# Mutating a nanobody against a cold-shock protein

The target is a cold-shock protein from Alphaproteobacteria.

Target sequence: MAKGKVKWFNAAKGYGFIQPEDGDKDIFVHVSALQEAGIESLQDDQPIEYELIDGRDGRQMAGHLKPS

Starting nanobody, numbered sequentially along the chain: EVQLVESGGGVVQPGGSLRLSCAASGFTSDNTFDYWYRQAAGIERELIASITPGGSTKYVDSVKGRFTISRDNSENTMYLQMNSLRAEDTGLYYCAKEDSVRVYGEYYPLGSEYWGQGTLVTVSS

Folding the sequences together gives this model.
């Protein structure tokens, strides 16, 4: 599990980004990953754990979310 | 309403070629990830080729160098050129489209998926 904090999440658009603890690039997160984890919403700067998962196009995004 | 219709399937000898088409209707944007899948009898549907909204392509190893995905946005059509066909390429071929968003100059899939009904390719002597 990787660690980071929510940079922002736009509930109306259904996506946002996680700022990794140890990485340079923000990681895309889609609302489907929240639904899978039973998470209703994410707040700016919220600590969170995640796994990098491969999309169909091979681009990595955040999945298997666990709020810290 | 959005519809995807595959065509171009058929019976071909080993070593032959086919070009599959996937005509899209009801789409108002060319910002989609485009995919080809295939399904052999008794096997799970397999992603074999993809093309991003920006035109980058990826292939599974078993088709790399033989198949080419392409897209013509002016005709709302994507294609799969299949060369050097083998018996193991036999199956039902599906096209799929996935909506995207562009953020910070990158395209991300949104999970809204559209599928065709499939076109049959049979490679047999």
């Amino acid at each position: 599990m990787a660690k980071g904090k929510v940079k922002w999440f736009n509930a109306a658009k259904g996506y946002g980004f996680i700022q990794p603890e140890d990485g340079d690039k923000d990681i895309f997160v889609h609302v489907s990953a929240l639904q899978e984890a039973g998470i209703e919403s994410l707040q700016d700067d919220q600590p969170i754990e995640y796994e990098l998962i491969d999309g169909r196009d091979g681009r990595q995004m955040a999945g298997h979310l666990k709020p810290s | 309403e959005v519809q995807l219709v595959e065509s171009g399937g058929g019976v071909v000898q080993p070593g032959g070629s086919l070009r599959l088409s996937c005509a899209a209707s009801g789409f108002t944007s060319d910002n989609t990830f485009d995919y080809w899948y295939r399904q052999a009898a008794g096997i799970e549907r397999e992603l074999i080729a993809s093309i991003t909204p920006g035109g980058s392509t990826k292939y599974v190893d078993s088709v790399k160098g033989r198949f080419t995905i392409s897209r013509d946005n002016s005709e709302n059509t994507m294609y799969l050129q299949m060369n050097s066909l083998r018996a193991e390429d036999t199956g039902l071929y599906y096209c799929a489209k996935e909506d995207s968003v562009r953020v910070y100059g990158e395209y991300y899939p949104l999970g809204s998926e559209y599928w065709g009904q499939g076109t049959l390719v049979t490679v047999s002597s």

All structures and binding effects described here are computed predictions, not experimental measurements.

## Trial 1: Y35E

Problem: Binder Tyr35, in CDR1, rests against target Arg56. What happens when it becomes glutamate?

Solution: The variant ranks lower, so the starting design remains the parent. No reliable bound arrangement emerges. Although glutamate complements arginine in charge, it probably cannot replace the broad surface of an aromatic ring.

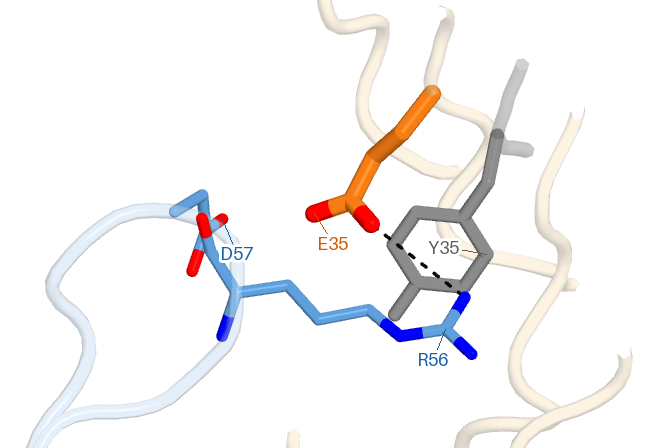
Y35E is shown near target Arg56 and Asp57, with the old side chain gray, the new one orange and target residues blue. Here and below, any dashes link polar atoms that lie close in one sampled model; the text follows the consensus of the predictions, so the two can differ.

## Trial 2: F33N

Problem: Binder Phe33, in CDR1, lies against target Asp57. How does a small, polar asparagine compare?

Solution: The two designs rank about equally, and the parent is kept. Asn33 hydrogen-bonds to Asp57, and binder Glu106 gains a salt bridge to target Lys25. Meanwhile, binder Leu47 and Tyr108 lose their packing against target Arg56 and Arg59, respectively. The gains and losses may cancel.

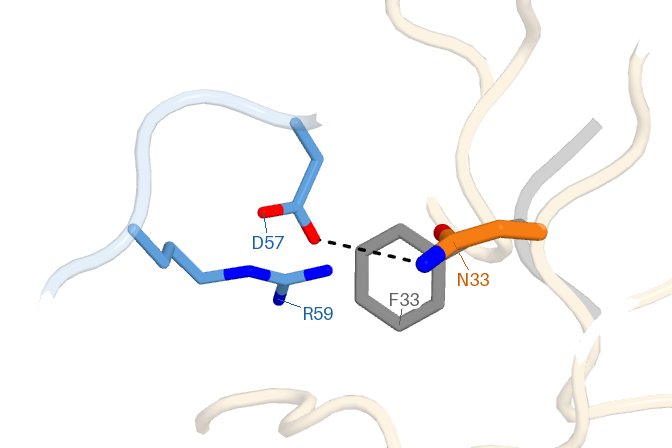
F33N is shown with target Asp57 and Arg59.

## Trial 3: V103W

Problem: In CDR3, binder Val103 touches the rings of target Tyr15 and Phe17. What does tryptophan do here?

Solution: It is expected to reduce affinity and is not adopted. The variant cannot be placed on the target with confidence. Aromatic neighbors might seem to suit another ring, but the large, rigid indole may not fit the available space.

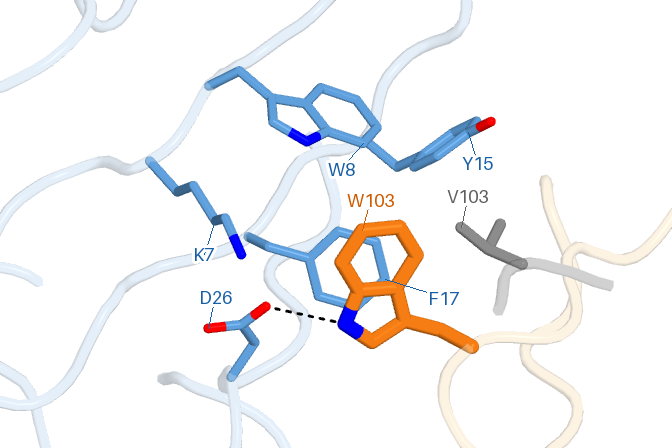
V103W is shown with target Lys7, Trp8, Tyr15, Phe17 and Asp26.

## Trial 4: V103A and P109L

Problem: Binder Val103 contacts target Tyr15 and Phe17, while binder Pro109, also in CDR3, contacts target Met61. What follows from changing them to alanine and leucine, respectively?

Solution: The pair ranks far lower and is dropped. Its binding geometry is uncertain. Alanine offers less nonpolar surface, and losing proline may loosen the loop, but this trial cannot separate the two effects.

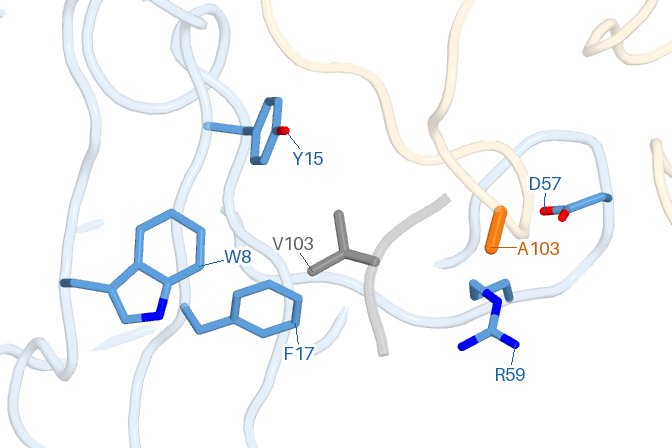
V103A is shown overlaid on the parent's pose, with target Trp8, Tyr15, Phe17, Asp57 and Arg59.

## Trial 5: Y108Q and L110E

Problem: In CDR3, binder Tyr108 sits against target Phe17, Phe28 and Arg59, and binder Leu110 makes a backbone hydrogen bond to target His30. How do glutamine at 108 and glutamate at 110 fare?

Solution: Together they are expected to reduce affinity greatly, and the parent stands. No dependable complex is predicted. Polar side chains plausibly cover this aromatic surface poorly, though neither mutation can be blamed individually.

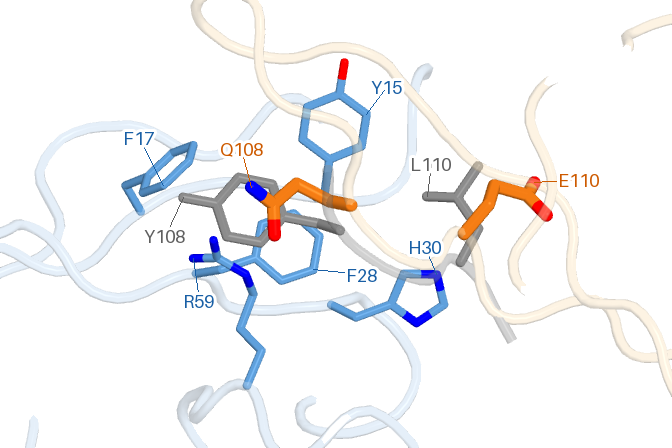
Y108Q and L110E are shown overlaid on the parent's pose, with target Tyr15, Phe17, Phe28, His30 and Arg59.

## Trial 6: G111P

Problem: Binder Gly111, in CDR3, has no consistent contact with the target. What happens when proline takes its place?

Solution: The variant ranks far higher and becomes the parent. Pro111 nestles against target His30 and Met61, while the backbone hydrogen bond from binder Leu110 to His30 disappears. The proline ring adds nonpolar contact and restricts the backbone, which may hold CDR3 in a suitable shape. Those benefits apparently outweigh the lost bond.

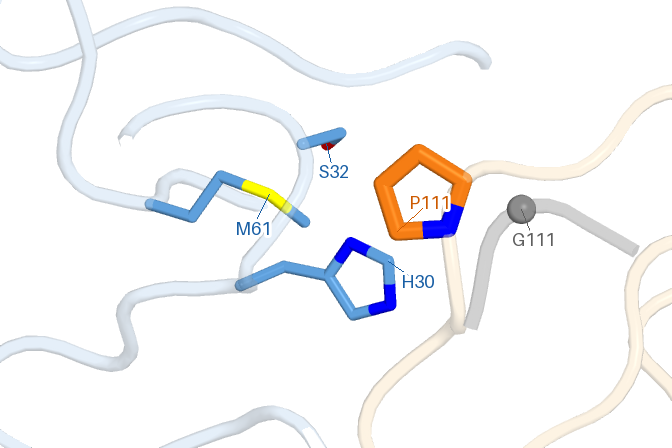
G111P is shown with target His30, Ser32 and Met61.

## Trial 7: Y35A

Problem: In this parent, binder Tyr35 touches both Arg56 and Asp57 of the target. What is the effect of trimming it to alanine?

Solution: The mutation is expected to reduce affinity, so tyrosine stays. Ala35 still meets Arg56 but no longer reaches Asp57, and binder Pro111 loses contact with target Met61. A methyl group probably fills too little of the space to seat the target in the same way.

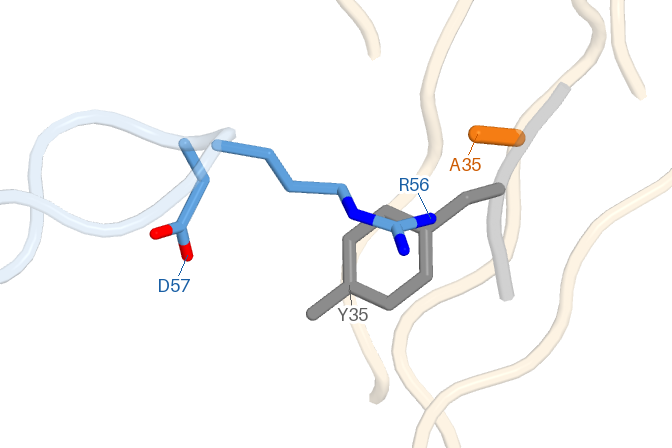
Y35A is shown with target Arg56 and Asp57.

## Trial 8: V103F and E113W

Problem: Binder Val103 touches target Tyr15 and Phe17, and binder Glu113, later in CDR3, lies along target Arg56 and forms a salt bridge with it. How do phenylalanine at 103 and tryptophan at 113 compare?

Solution: This combination ranks far below the parent and is discarded. With no trustworthy pose, its contacts cannot be read. Either ring could crowd the interface, and tryptophan also removes a negative charge beside Arg56, but their separate contributions are unknown.

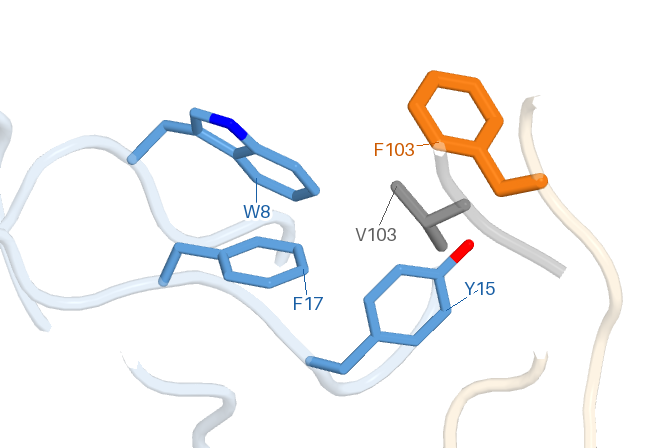
V103F is shown overlaid on the parent's pose, with target Trp8, Tyr15 and Phe17.

## Trial 9: E98Q

Problem: Binder Glu98, in CDR3, presses against target Arg56 and pairs with its charge. What happens with glutamine, which is similar in shape but neutral?

Solution: A reduction in affinity is expected, and Glu98 is retained. Gln98 makes a hydrogen bond to Arg56 in place of the salt bridge and packing, and binder Pro111 loses contact with target Met61. Because the size hardly changes, the result suggests that the negative charge itself matters.

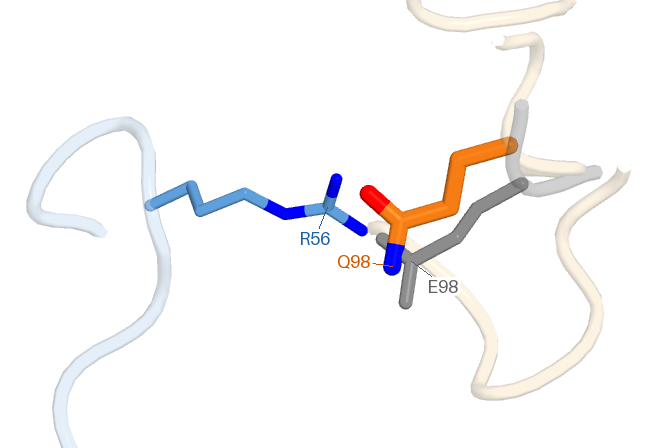
E98Q is shown with target Arg56.

## Trial 10: Y104T

Problem: Binder Tyr104, in CDR3, hydrogen-bonds to target Trp8 and leans on both Trp8 and Phe17. How does threonine fare?

Solution: It ranks lower, leaving the parent unchanged. Thr104 makes no lasting contact with the target. It keeps a hydroxyl group, but seems too short to reach Trp8 and has no ring to lay against the aromatic patch.

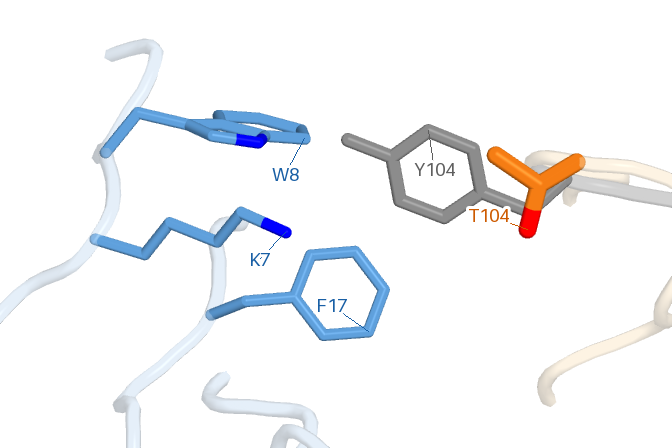
Y104T is shown with target Lys7, Trp8 and Phe17.

## Trial 11: Y35Q

Problem: Binder Tyr35 contacts target Arg56 and Asp57. What does a long, polar glutamine do in its place?

Solution: Y35Q is expected to reduce affinity and is set aside. Gln35 lies against Arg56 and hydrogen-bonds to it, but the Asp57 contact is gone. Taken with the glutamate and alanine results, this suggests that the broad tyrosine ring is worth more here than an added hydrogen bond.

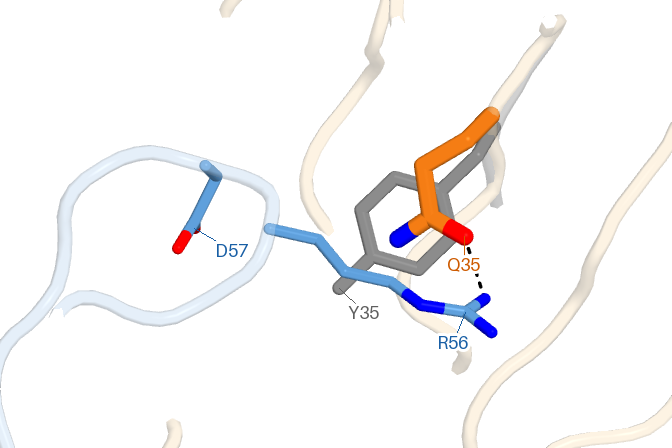
Y35Q is shown with target Arg56 and Asp57.

## Trial 12: D99E

Problem: Binder Asp99, in CDR3, has no regular partner on the target. What comes of lengthening it to glutamate?

Solution: The ranking is essentially unchanged, and the parent keeps aspartate. Glu99 finds no stable partner either. Preserving the charge at a position outside the contact surface probably leaves the interface undisturbed.

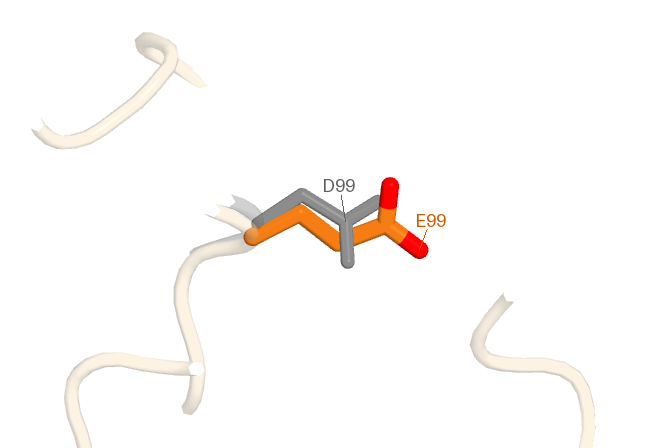
D99E is shown with no target residue near enough to draw.

## Trial 13: G54D and E113D

Problem: Binder Gly54, in CDR2, makes no persistent target contact, whereas binder Glu113 has packing and a salt bridge with target Arg56. What happens when both become aspartate?

Solution: The pair is expected to enhance affinity, and both mutations enter the parent. Asp54 still lacks a steady partner, and the shorter Asp113 only grazes Arg56. The contacts do not explain the gain, and neither mutation can be credited alone.

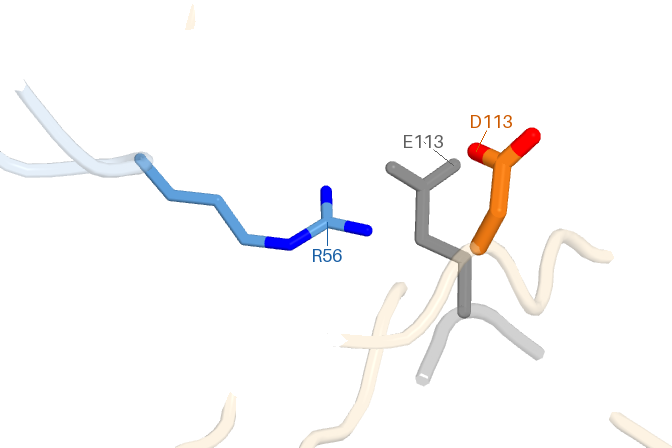
E113D is shown with target Arg56.

## Trial 14: A96I

Problem: Binder Ala96, at the base of CDR3, just brushes target Arg56. How does the larger, branched isoleucine compare?

Solution: Isoleucine ranks lower and is not kept. Its own contact with Arg56 remains marginal. Elsewhere, Arg56 gains packing from binder Tyr37 and a salt bridge from binder Asp113, but binder Tyr35, Glu98 and Pro111 lose their packing against target Asp57, Arg56 and Met61, respectively. The extra bulk may displace neighboring side chains without adding useful contact itself.

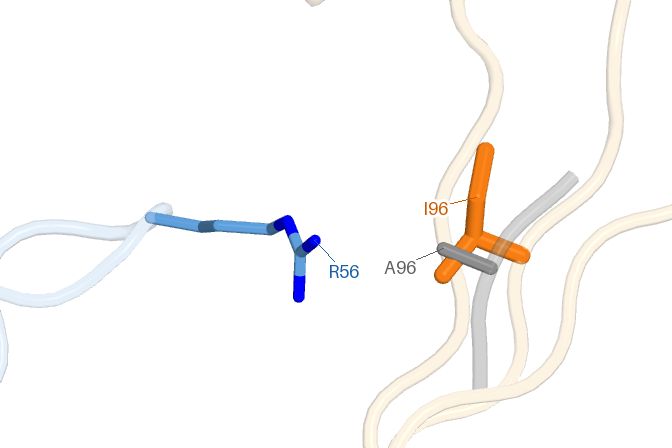
A96I is shown with target Arg56.

## Trial 15: P109L

Problem: Binder Pro109 now rests against target Arg59. What does leucine do here as a single mutation?

Solution: A large reduction in affinity is expected, so proline remains. Leu109 still touches Arg59, and binder Asp113 gains a salt bridge to target Arg56. However, binder Tyr35 and Leu47 lose target Asp57, and binder Pro111 loses target Met61. These scattered losses suggest that Pro109 sets a loop shape on which other contacts depend, which would also fit trial 4.

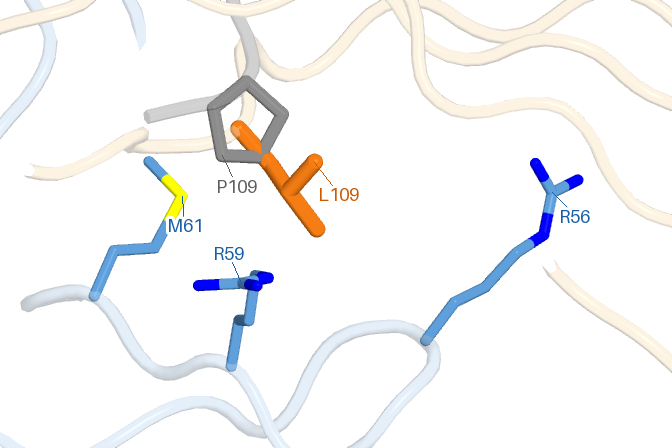
P109L is shown with target Arg56, Arg59 and Met61.

## Trial 16: V103E

Problem: In this parent, binder Val103 touches target Trp8, Tyr15 and Phe17. What happens when glutamate is placed among these rings?

Solution: The variant ranks higher and takes over as parent. Glu103 keeps the contacts with those rings and adds a hydrogen bond to Tyr15. Its slender, flexible stem probably supplies packing while its carboxylate reaches a polar partner, without the bulk that may have hindered tryptophan.

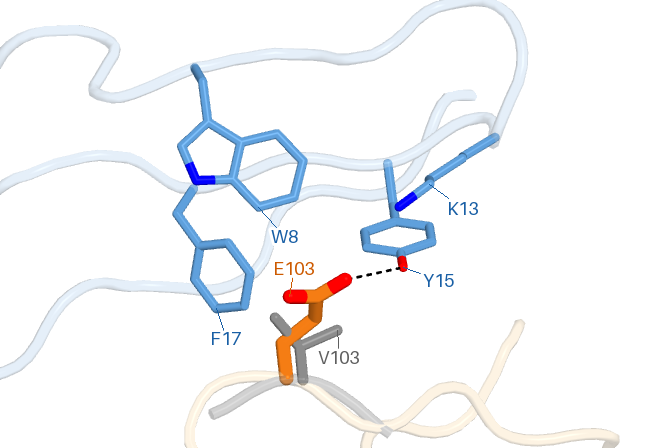
V103E is shown with target Trp8, Lys13, Tyr15 and Phe17.

## Trial 17: Y35Q and S112D

Problem: Binder Tyr35 lies against target Arg56, and binder Ser112, in CDR3, makes a backbone hydrogen bond to the same arginine. How do glutamine at 35 and aspartate at 112 fare together?

Solution: They rank below the parent, and neither is carried forward. Gln35 touches and hydrogen-bonds to Arg56, and binder Asp113 gains a salt bridge to it, but Asp112 has no sustained target contact. Y35Q alone ranks lower in trial 11 and may account for the decline, so the effect of S112D is unresolved.

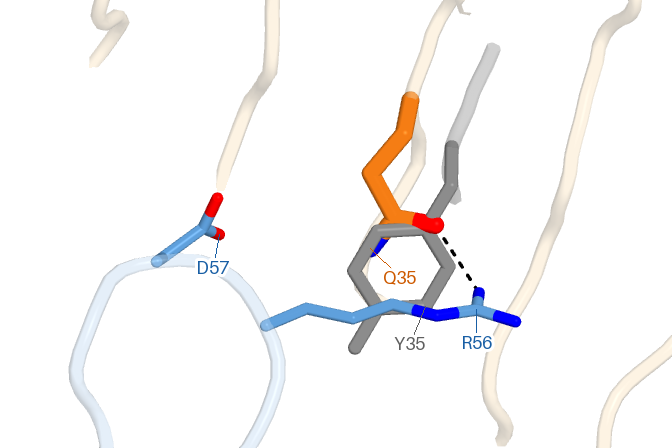
Y35Q is shown with target Arg56 and Asp57.

## Trial 18: L110M

Problem: Binder Leu110 now only skims target Tyr15, Phe28 and His30. What is the effect of an unbranched methionine?

Solution: Predicted affinity stays about the same, and the parent keeps leucine. Met110 settles against Tyr15 and His30. The closer contact may be offset by the cost of ordering a more flexible side chain.

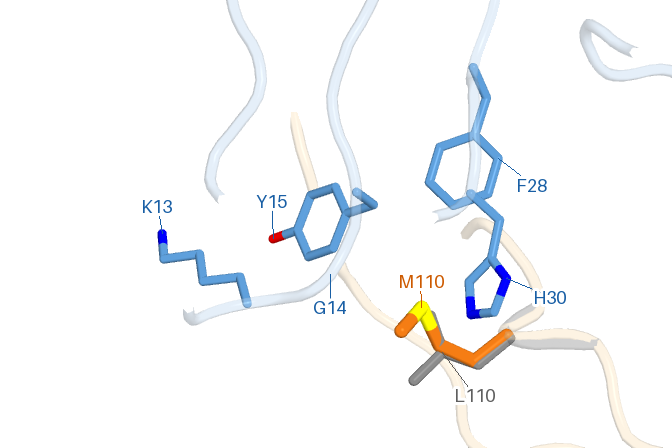
L110M is shown with target Lys13, Gly14, Tyr15, Phe28 and His30.

## Trial 19: V101F

Problem: Binder Val101, in CDR3, sits against target Tyr15 and Phe28. What happens when it becomes phenylalanine?

Solution: The variant ranks far lower, and valine is retained. Phe101 reaches target Phe17 as well as Tyr15 and Phe28, but the binder shifts on the target. The ring probably needs more room than the site offers, gaining local contact at the expense of the overall fit.

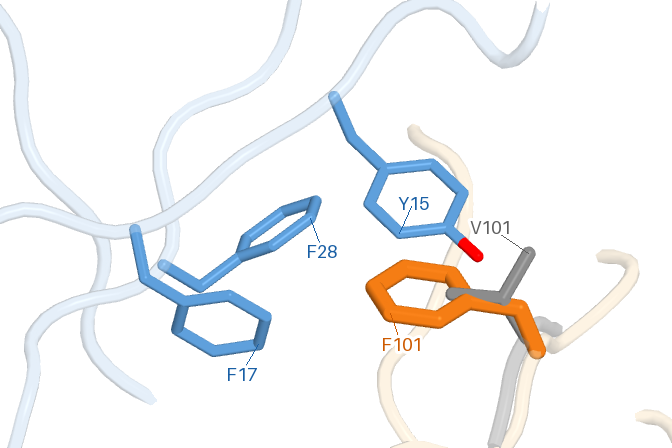
V101F is shown with target Tyr15, Phe17 and Phe28.

## The final design: G54D, V103E, G111P and E113D

The best design is the parent established in trial 16. It ranks far higher than the starting nanobody, and its interface is predicted with confidence.

Final sequence: EVQLVESGGGVVQPGGSLRLSCAASGFTSDNTFDYWYRQAAGIERELIASITPDGSTKYVDSVKGRFTISRDNSENTMYLQMNSLRAEDTGLYYCAKEDSVREYGEYYPLPSDYWGQGTLVTVSS

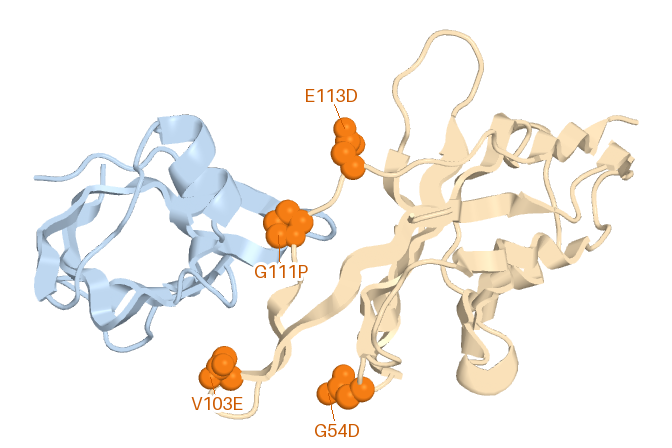
The final complex is shown with the target pale blue, the binder pale orange and the side chains from G54D, V103E, G111P and E113D as orange spheres.

## What this target wants from a binder

The predictions favor a CDR3 that covers the target's aromatic patch of Trp8, Tyr15, Phe17 and Phe28 with side chains of the appropriate size. On the binder, that means a compact valine at 101, a glutamate at 103 that both packs and hydrogen-bonds, and a long-reaching tyrosine at 104. Binder Tyr108 also covers this patch, although its contribution is never isolated. Prolines are favored at binder positions 109 and 111, where they meet target Arg59, His30 and Met61 and probably steady the loop.

Around target Arg56, the predictions favor the ring of binder Tyr35 and the charge of binder Glu98, accompanied by hydrogen bonds from binder Tyr37 and the Ser112 backbone. In the final model, binder Leu47 and Ser50 also meet target Asp57, binder Phe33 touches target Arg59, and binder Glu106 pairs with target Lys25. The aspartates at binder positions 54 and 113 are supported only as a pair.

The changes to avoid in the binder, according to these predictions, are bulky rings at 101 or 103, added bulk at 96, replacing Pro109, neutralizing Glu98, and trading Tyr35 or Tyr104 for smaller side chains. Several lower-ranking variants gain a hydrogen bond or salt bridge, so each new contact is best weighed against what the rest of the interface loses.